# Side-chain substitutions in a minibinder against a putative bacterial acetyltransferase

The target, a putative bacterial acetyltransferase or one domain of it, has the sequence: MEIADYDLVIDLWKSTEGIGLSEADSKENIRFFLERNHGFSLVALKGNKLVGAVLAGHDGRRGYLHHLAVRREHRKEGLGRRLADGCLEKLKLAGIDKCHIFVFRENSVGKEFWSKIGWLIRGDLHIMSKHI

The starting design is a 91-residue minibinder: SEEKLIYLKNKFKQIASEFAEGSANGDEDQQYGAKMIKENIDDIVEEINSVKGLASVVKEIIEQYSSSDDPALKEFVEKLKELLAEIKAAQ

The predicted pose of the binder on its target:
Amino acid sequence: MEIADYDLVIDLWKSTEGIGLSEADSKENIRFFLERNHGFSLVALKGNKLVGAVLAGHDGRRGYLHHLAVRREHRKEGLGRRLADGCLEKLKLAGIDKCHIFVFRENSVGKEFWSKIGWLIRGDLHIMSKHI
Amino acid sequence: SEEKLIYLKNKFKQIASEFAEGSANGDEDQQYGAKMIKENIDDIVEEINSVKGLASVVKEIIEQYSSSDDPALKEFVEKLKELLAEIKAAQ
């Protein structure tokens, strides 16, 4: 994924249920993310059409995926799994051996997808947040 | 005790291993999913430091897969329910 993909990527995310967009997803902030995490985020193309996207990065300890999305007409082709696995391979080559995602509790479709490909809910952890 | 926690962790890993073996006759997606679940369990179990933490992890995984139509996943869930009962008895 390159910043030139942003307009197509943001349109895909806006049309995808379960993706929580915020100011962190502005073009300027996505540019900062892609520069800091160069080479981890992926897009999927069918011809000139962008049909899938995922943000990926790490903090030197753990990997993170954000905003995995596949266009409806291209779902059930294994594209979501291939995008996620592609990010994991890049993270592994960078020396990262564990990756996290955040899924809204009400996103049953997302939870089912990640569950089927072996991602596990951590019953022993909480996420705690503070604005800075 | 630490000895009881180690025993229960090893039993959890054994259940995951049996699930992956039992899924060998499934389709490619089922085999992939089972392999990933086993590898992920083998990894996260090392981060669990209490019988209560282990119970919470096992309980959530049971819930995560409780609606599956896959026979191997159904058996996996049933084995985890048995383990959860044993974990609760150790608390």
């Amino acid at each position: 994924m390159e910043i030139a993909d942003y307009d197509l990527v943001i349109d895909l995310w806006k049309s995808t249920e379960g993706i929580g967009l915020s100011e962190a997803d502005s073009k300027e902030n996505i540019r900062f993310f892609l520069e800091r995490n160069h080479g981890f985020s992926l897009v999927a193309l069918k011809g000139n059409k962008l049909v899938g996207a995922v943000l990926a990065g790490h903090d030197g300890r753990r990997g993170y995926l954000h905003h995995l999305a596949v266009r409806r007409e291209h779902r059930k082709e294994g594209l979501g799994r291939r995008l996620a696995d592609g990010c994991l391979e890049k993270l592994k080559l960078a020396g990262i051996d564990k990756c996290h995602i955040f899924v809204f509790r009400e996103n049953s479709v997302g939870k089912e997808f990640w569950s089927k490909i072996g991602w596990l809910i951590r019953g022993d952890l909480h996420i705690m947040s503070k604005h800075i | 005790s630490e000895e009881k926690l180690i025993y229960l962790k090893n039993k959890f890993k054994q259940i995951a291993s049996e699930f992956a073996e039992g899924s060998a006759n499934g389709d490619e997606d089922q085999q992939y999913g089972a392999k990933m679940i086993k590898e992920n369990i083998d990894d996260i179990v090392e981060e669990i430091n209490s019988v209560k933490g282990l119970a919470s992890v096992v309980k959530e995984i049971i819930e995560q897969y409780s609606s599956s139509d896959d026979p191997a996943l159904k058996e996996f869930v049933e084995k985890l329910k048995e383990l959860l009962a044993e974990i609760k008895a150790a608390q």

The site centres on target residues Ser115 to Asp124, which run from a helix into a loop, with Arg62, Arg81, Asp85 and Lys98 around them. The binder approaches with helix 2 (contacts from Glu28 to Glu47) and helix 3 (Ser56 to Tyr65). All structures and effects on binding described here come from computation, not experiment.

Each mutant is built from and compared with the incumbent, the best design so far. Substitutions always refer to the binder, and the residues they contact belong to the target.

## E60D and Q64D

Together, E60D and Q64D are predicted to impair binding severely, and no reliable complex emerges. The binder's Glu60 lies against target Ile121 and Gly123, while Gln64 hydrogen-bonds to Ser115 and the backbone of Trp119 and Ile121. Aspartate is shorter than either and lacks glutamine's amide donor, so it may fail to reach or satisfy these partners.

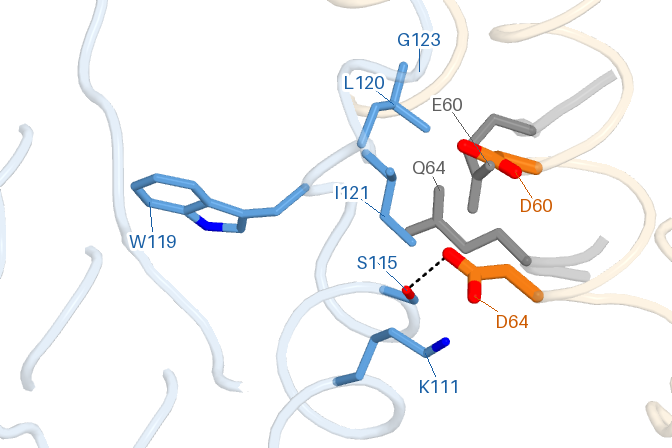
Q64D and E60D near target Ser115, Trp119, Ile121 and Gly123, with old side chains gray, new ones orange and target residues blue. Each close-up shows one of several predicted models, with close polar atoms joined by dashes; the text follows the consensus of the predictions, so the two can differ.

## M36I, I37M and Q64E

A large impairment of binding is predicted for M36I, I37M and Q64E. Ile36 and Met37 preserve their predecessors' packing, but Glu64 trades the hydrogen bonds to target Ser115, Trp119 and Ile121 for one to the Glu112 backbone. Binder Glu47 also loses its salt bridge to Arg62, suggesting a wider disturbance.

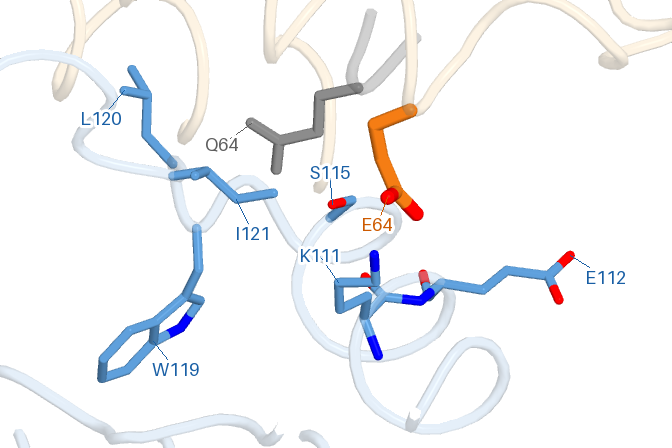
Q64E with target Lys111, Glu112, Ser115, Trp119 and Ile121.

## E28D, S56R and Y65F

The mutant carrying E28D, S56R and Y65F is predicted to impair binding. The shorter Asp28 loses the salt bridge to target Arg81, and Arg56 only grazes the loop. Phe65 still packs against Ser115 and Leu120 but lacks the hydroxyl that bonded to the Ser115 backbone. Any of these losses could contribute.

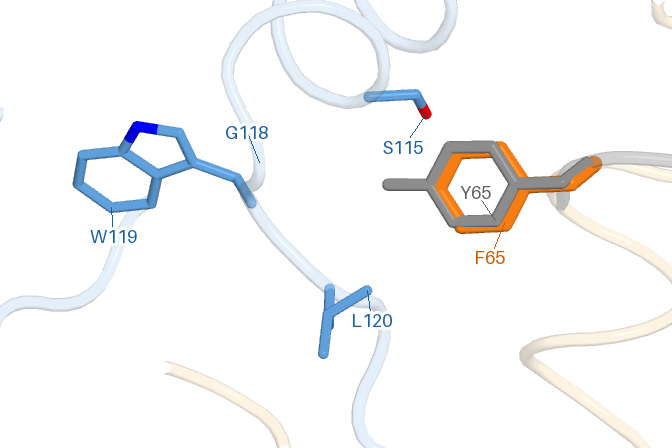
Y65F beside target Ser115 and Leu120.

## V57S and Q64H

V57S with Q64H is predicted to impair binding sharply. No dependable binding arrangement is found, so the explanation is tentative: serine offers less surface than valine to target Asp124, and histidine's ring may not reproduce the hydrogen-bond geometry of Gln64.

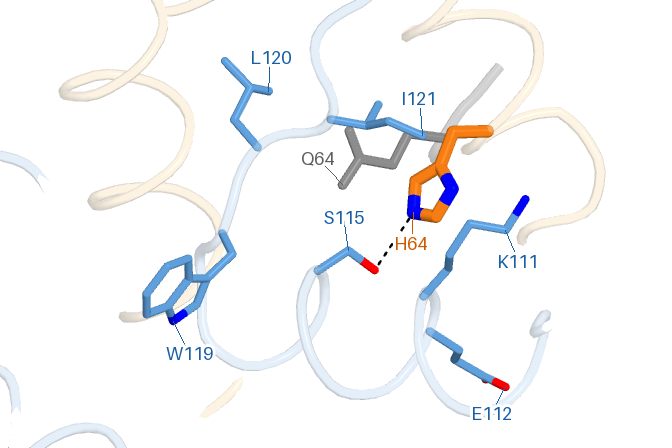
Q64H among target Ser115, Trp119, Leu120 and Ile121.

## S56A and E60K

S56A and E60K are predicted to improve binding, and this mutant becomes the incumbent. The contacts do not explain the gain: Ala56 still touches target Gly123, and Lys60 still lies against Ile121 and Gly123, now near the like charge of Arg105. Alanine's preference for helices may help, as may removing an acid from the vicinity of Asp124.

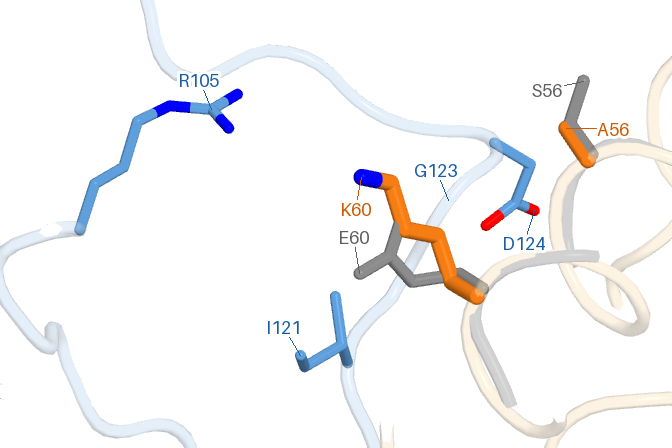
E60K and S56A with target Arg105, Ile121, Gly123 and Asp124.

## Y32W, I44L and Q64N

Combining Y32W, I44L and Q64N is predicted to impair binding greatly, leaving the binder without a credible placement. Tryptophan removes the hydroxyl that bonds to target Asp85, and leucine reshapes the contact with Leu120 and Arg122. Asparagine keeps the amide at position 64, but one carbon shorter may be too short.

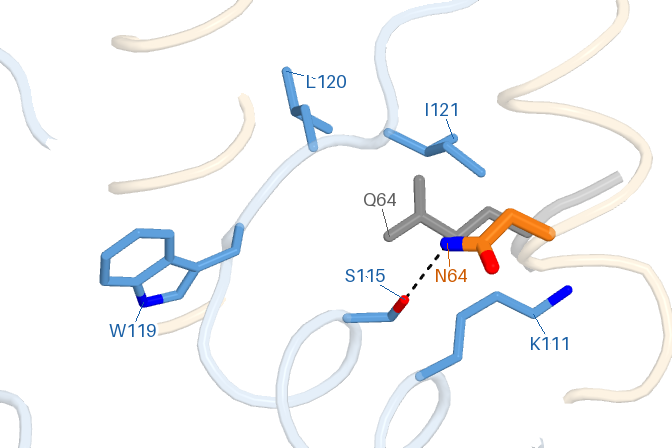
Q64N near target Ser115, Trp119 and Ile121.

## V57D and Y65V

For V57D and Y65V, the prediction is strongly impaired binding. Asp57 gains a salt bridge to target Arg122 and backbone hydrogen bonds to Gly123 and Asp124, but sits close to the negative charge of Asp124. Val65 loses tyrosine's hold on Ser115 and Leu120. The new polar contacts apparently cannot offset these costs.

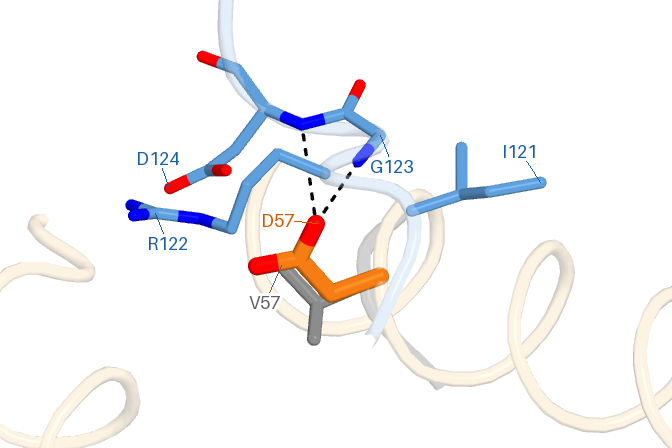
V57D with target Arg122, Gly123 and Asp124.

## N40I and G53A

N40I and G53A are predicted to impair binding. Ile40 still meets target Leu120 but cannot form asparagine's hydrogen bond to the Gly118 backbone, while Ala53, like glycine, scarcely reaches Asp124. Binder Ile44 and Ala56 also lose packing. The exposed backbone at Gly118 probably prefers a polar partner.

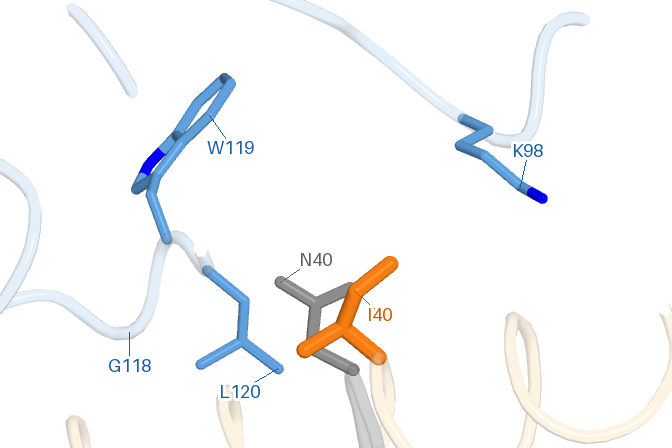
N40I beside target Gly118 and Leu120.

## I44Q and Q64Y

The pair I44Q and Q64Y is predicted to impair binding severely, and the complex cannot be modelled with confidence. Glutamine puts a polar group where isoleucine covered target Leu120, and tyrosine may be too bulky for the space that Gln64 occupies.

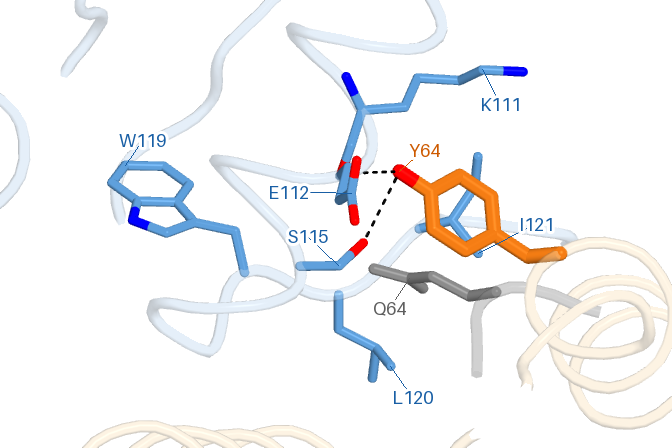
Q64Y near target Ser115, Trp119, Leu120 and Ile121.

## G53R and V57N

With G53R and V57N, predicted binding is essentially unchanged, and the incumbent stays. Arg53 forms a salt bridge with target Asp124, and Asn57 hydrogen-bonds to Asp124 and the Gly123 backbone. However, Arg53 approaches the positive Arg122, and binder Glu47 loses its bridge to Arg62, so gains and losses may cancel.

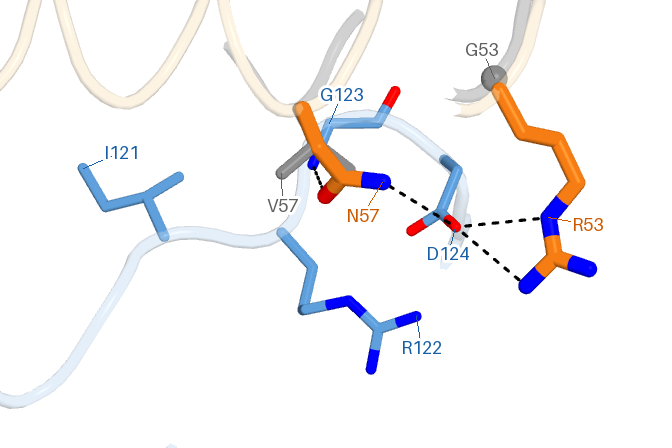
V57N and G53R with target Arg122, Gly123 and Asp124.

## A56S, V57T and K60E

A56S, V57T and K60E are predicted to impair binding. Thr57 exchanges valine's packing for hydrogen bonds to target Gly123 and Asp124, and Glu60 no longer touches Gly123. Because two substitutions restore starting residues, the decline may simply reflect the earlier gain being undone.

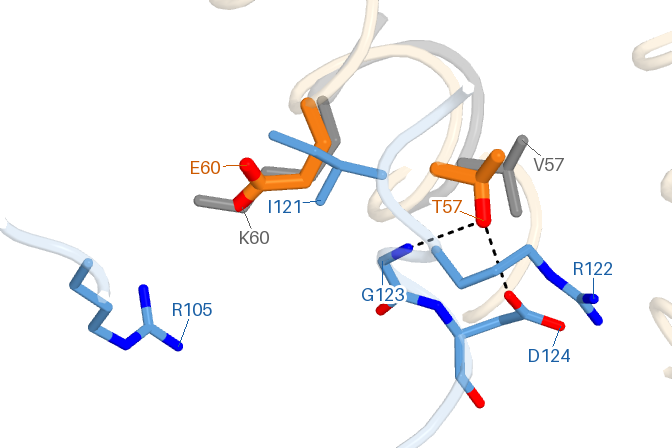
V57T and K60E with target Arg105, Ile121, Gly123 and Asp124.

## M36L, N40I and A56I

Binding is predicted to be much impaired by M36L, N40I and A56I. Ile40 again forfeits the hydrogen bond to target Gly118, Leu36 loses contact with Ile117, and Ile56 reaches nothing beyond Gly123. Binder Tyr32 slips off Arg81 and Ile117, and Ile44 off Leu120, suggesting that helix 2 sits less well.

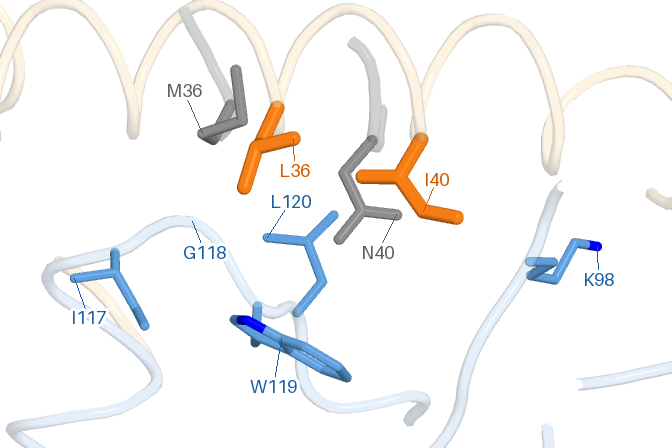
N40I and M36L with target Lys98, Ile117, Gly118 and Leu120.

## A56E and Q64L

A56E together with Q64L is predicted to impair binding heavily, with no trustworthy model of the complex. Leucine approximates glutamine's size, but its side chain cannot hydrogen-bond to the target loop. Glu56 may also bring unwelcome negative charge toward Asp124.

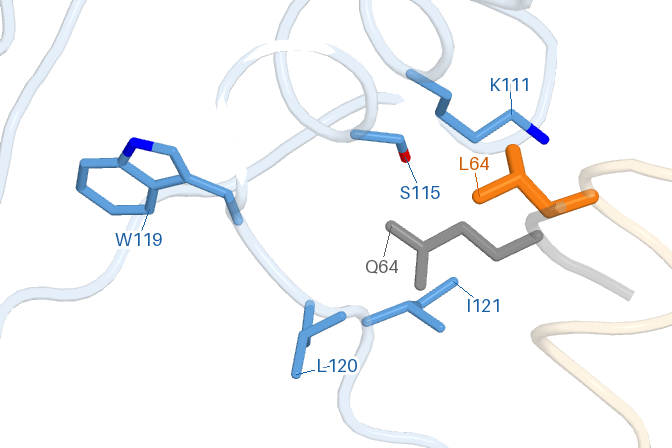
Q64L near target Ser115, Trp119 and Ile121.

## E28Q and E47L

E28Q and E47L are predicted to impair binding severely, and the binder's position becomes uncertain. In the incumbent, Glu28 pairs with target Arg81, and Glu47 with Arg62, Lys98 and Arg122. Neutralizing both likely removes electrostatic anchors at either end of the helix 2 contact surface.

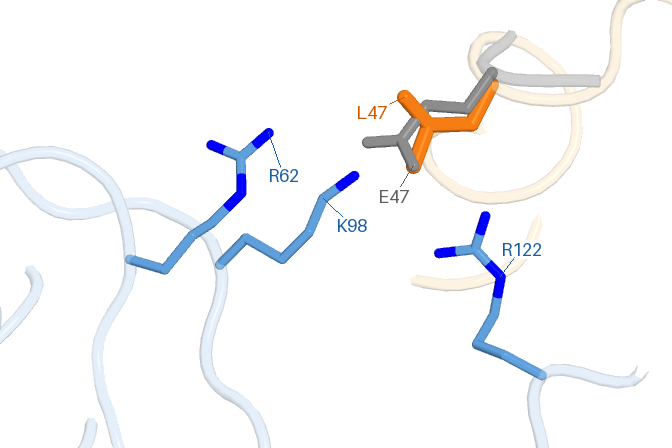
E47L, laid onto the incumbent's pose, with target Arg62, Lys98 and Arg122.

## E28D, Y32Q and I61Q

The set E28D, Y32Q and I61Q is predicted to impair binding by a wide margin. Asp28 again misses target Arg81, and Gln32 loses tyrosine's packing on Ile117 and its hydrogen bond to Asp85. Gln61 still touches Leu120, though a polar amide probably suits that surface poorly, and binder Tyr65 loses its own contact there.

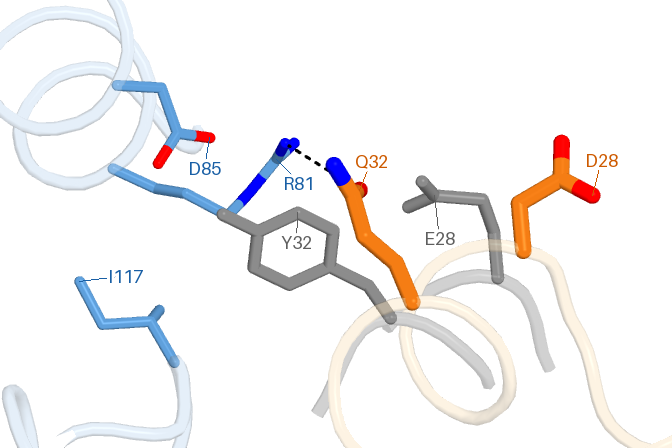
Y32Q and E28D with target Arg81, Asp85 and Ile117.

## G33N, D43S and K60S

G33N, D43S and K60S are predicted to improve binding, giving a new incumbent. Where glycine hardly touched the target, Asn33 hydrogen-bonds to the backbone of Ser115 and Gly118 and packs against Lys116. Ser60 bonds to the backbone of Ile121 and Gly123 and removes the like charge near Arg105. Ser43 replaces a salt bridge to Lys98 with a hydrogen bond. The added backbone bonds plausibly account for the gain, although no substitution is tested alone.

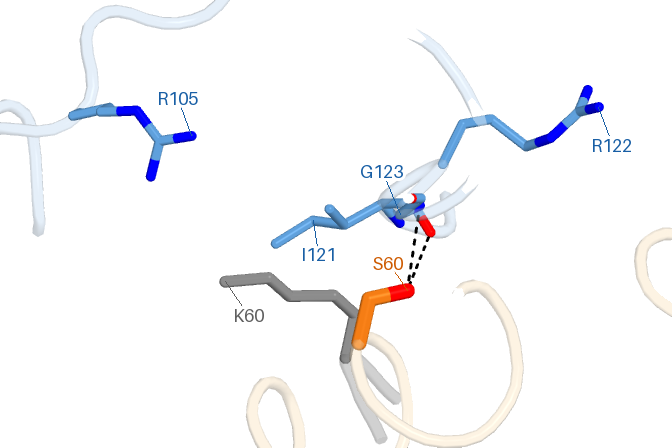
K60S with target Arg105, Ile121 and Gly123.

## N40S and S60R

A steep impairment of binding is predicted for N40S and S60R. Ser40 retains the contacts with target Gly118 and Leu120, whereas Arg60 gives up serine's backbone bonds and puts positive charge near Arg105. Binder Asn33 also loses its bond to Ser115. Since lysine was accommodated at position 60, charge alone is an unlikely explanation.

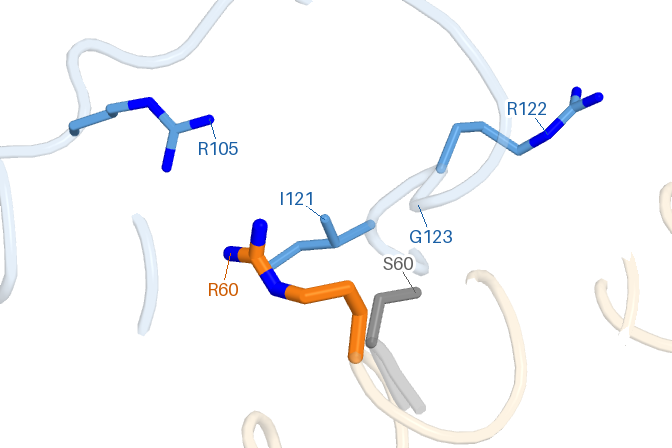
S60R with target Arg105, Ile121 and Gly123.

## G53N, A56H and I61W

G53N, A56H and I61W are predicted to impair binding greatly. Asn53 and His56 both touch target Asp124, and Trp61 keeps the Leu120 contact while adding a bond to the Ile121 backbone. Binder Ser60 loses its bond to Gly123, but the contacts hardly explain so large a decline; crowding by the bigger side chains is one possibility.

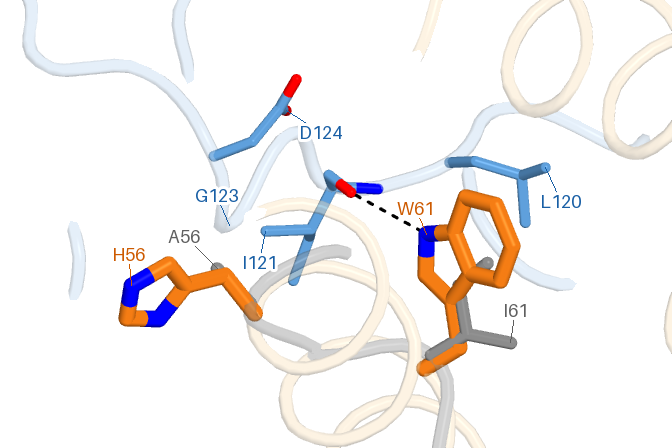
I61W and A56H with target Leu120, Ile121 and Asp124.

## I41L, V57I and Q64E

The combination of I41L, V57I and Q64E is predicted to impair binding. Leu41 withdraws from target Leu120, while Ile57 adds contact with Arg122. Glu64 keeps hydrogen bonds to Ser115 and Ile121 but loses the one to the Trp119 backbone, consistent with a missing amide donor. Binder Asn33 also loses its bond to Ser115.

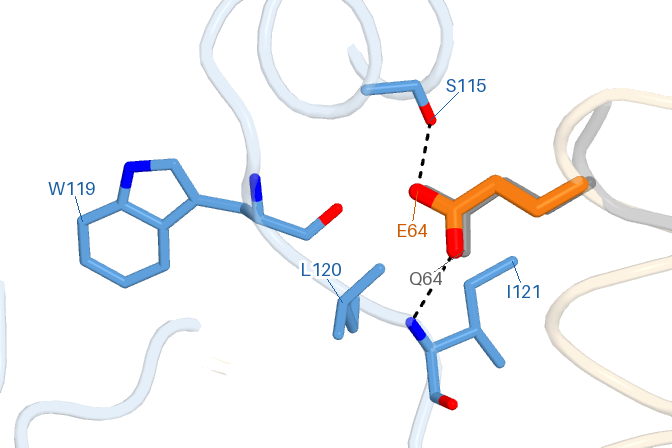
Q64E with target Ser115, Trp119, Leu120 and Ile121.

## The resulting design

The best design overall carries G33N, D43S, S56A and E60S relative to the start: SEEKLIYLKNKFKQIASEFAEGSANGDEDQQYNAKMIKENIDSIVEEINSVKGLAAVVKSIIEQYSSSDDPALKEFVEKLKELLAEIKAAQ

It is predicted to bind far better than the starting design, and its interface is modelled with confidence.

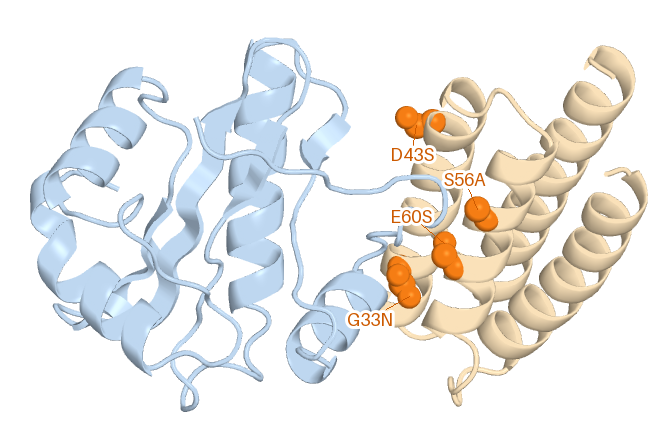
The whole final complex, with the target pale blue, the binder pale orange and side chains that differ from the start as orange spheres.

## What the target asks of a binder

The predictions favor polar side chains that reach the target's exposed backbone from Ser115 to Gly123: Asn33, Asn40, Ser60, Gln64 and Tyr65. Glutamine at position 64 has the most consistent support, since every mutant replacing it fares worse, although each carries other substitutions too.

Around target Leu120, the favored design places the aliphatic Ile37, Ile41, Ile44 and Ile61, with Met36 against Gly118. At the edges, Glu28 and Asp29 pair with target Arg81, Tyr32 spans Arg81, Asp85 and Ile117, and Glu47 engages Arg62, Lys98 and Arg122. Position 43 can meet Lys98 with a neutral serine.

The predictions argue against shortening or neutralizing the acids at 28 and 47, removing the tyrosines, and placing bulky residues at 56 or 61. Near target Asp124, the compact Ala56 and Val57 suffice, and mutants adding polar bonds through positions 53 and 57 bring no net predicted gain.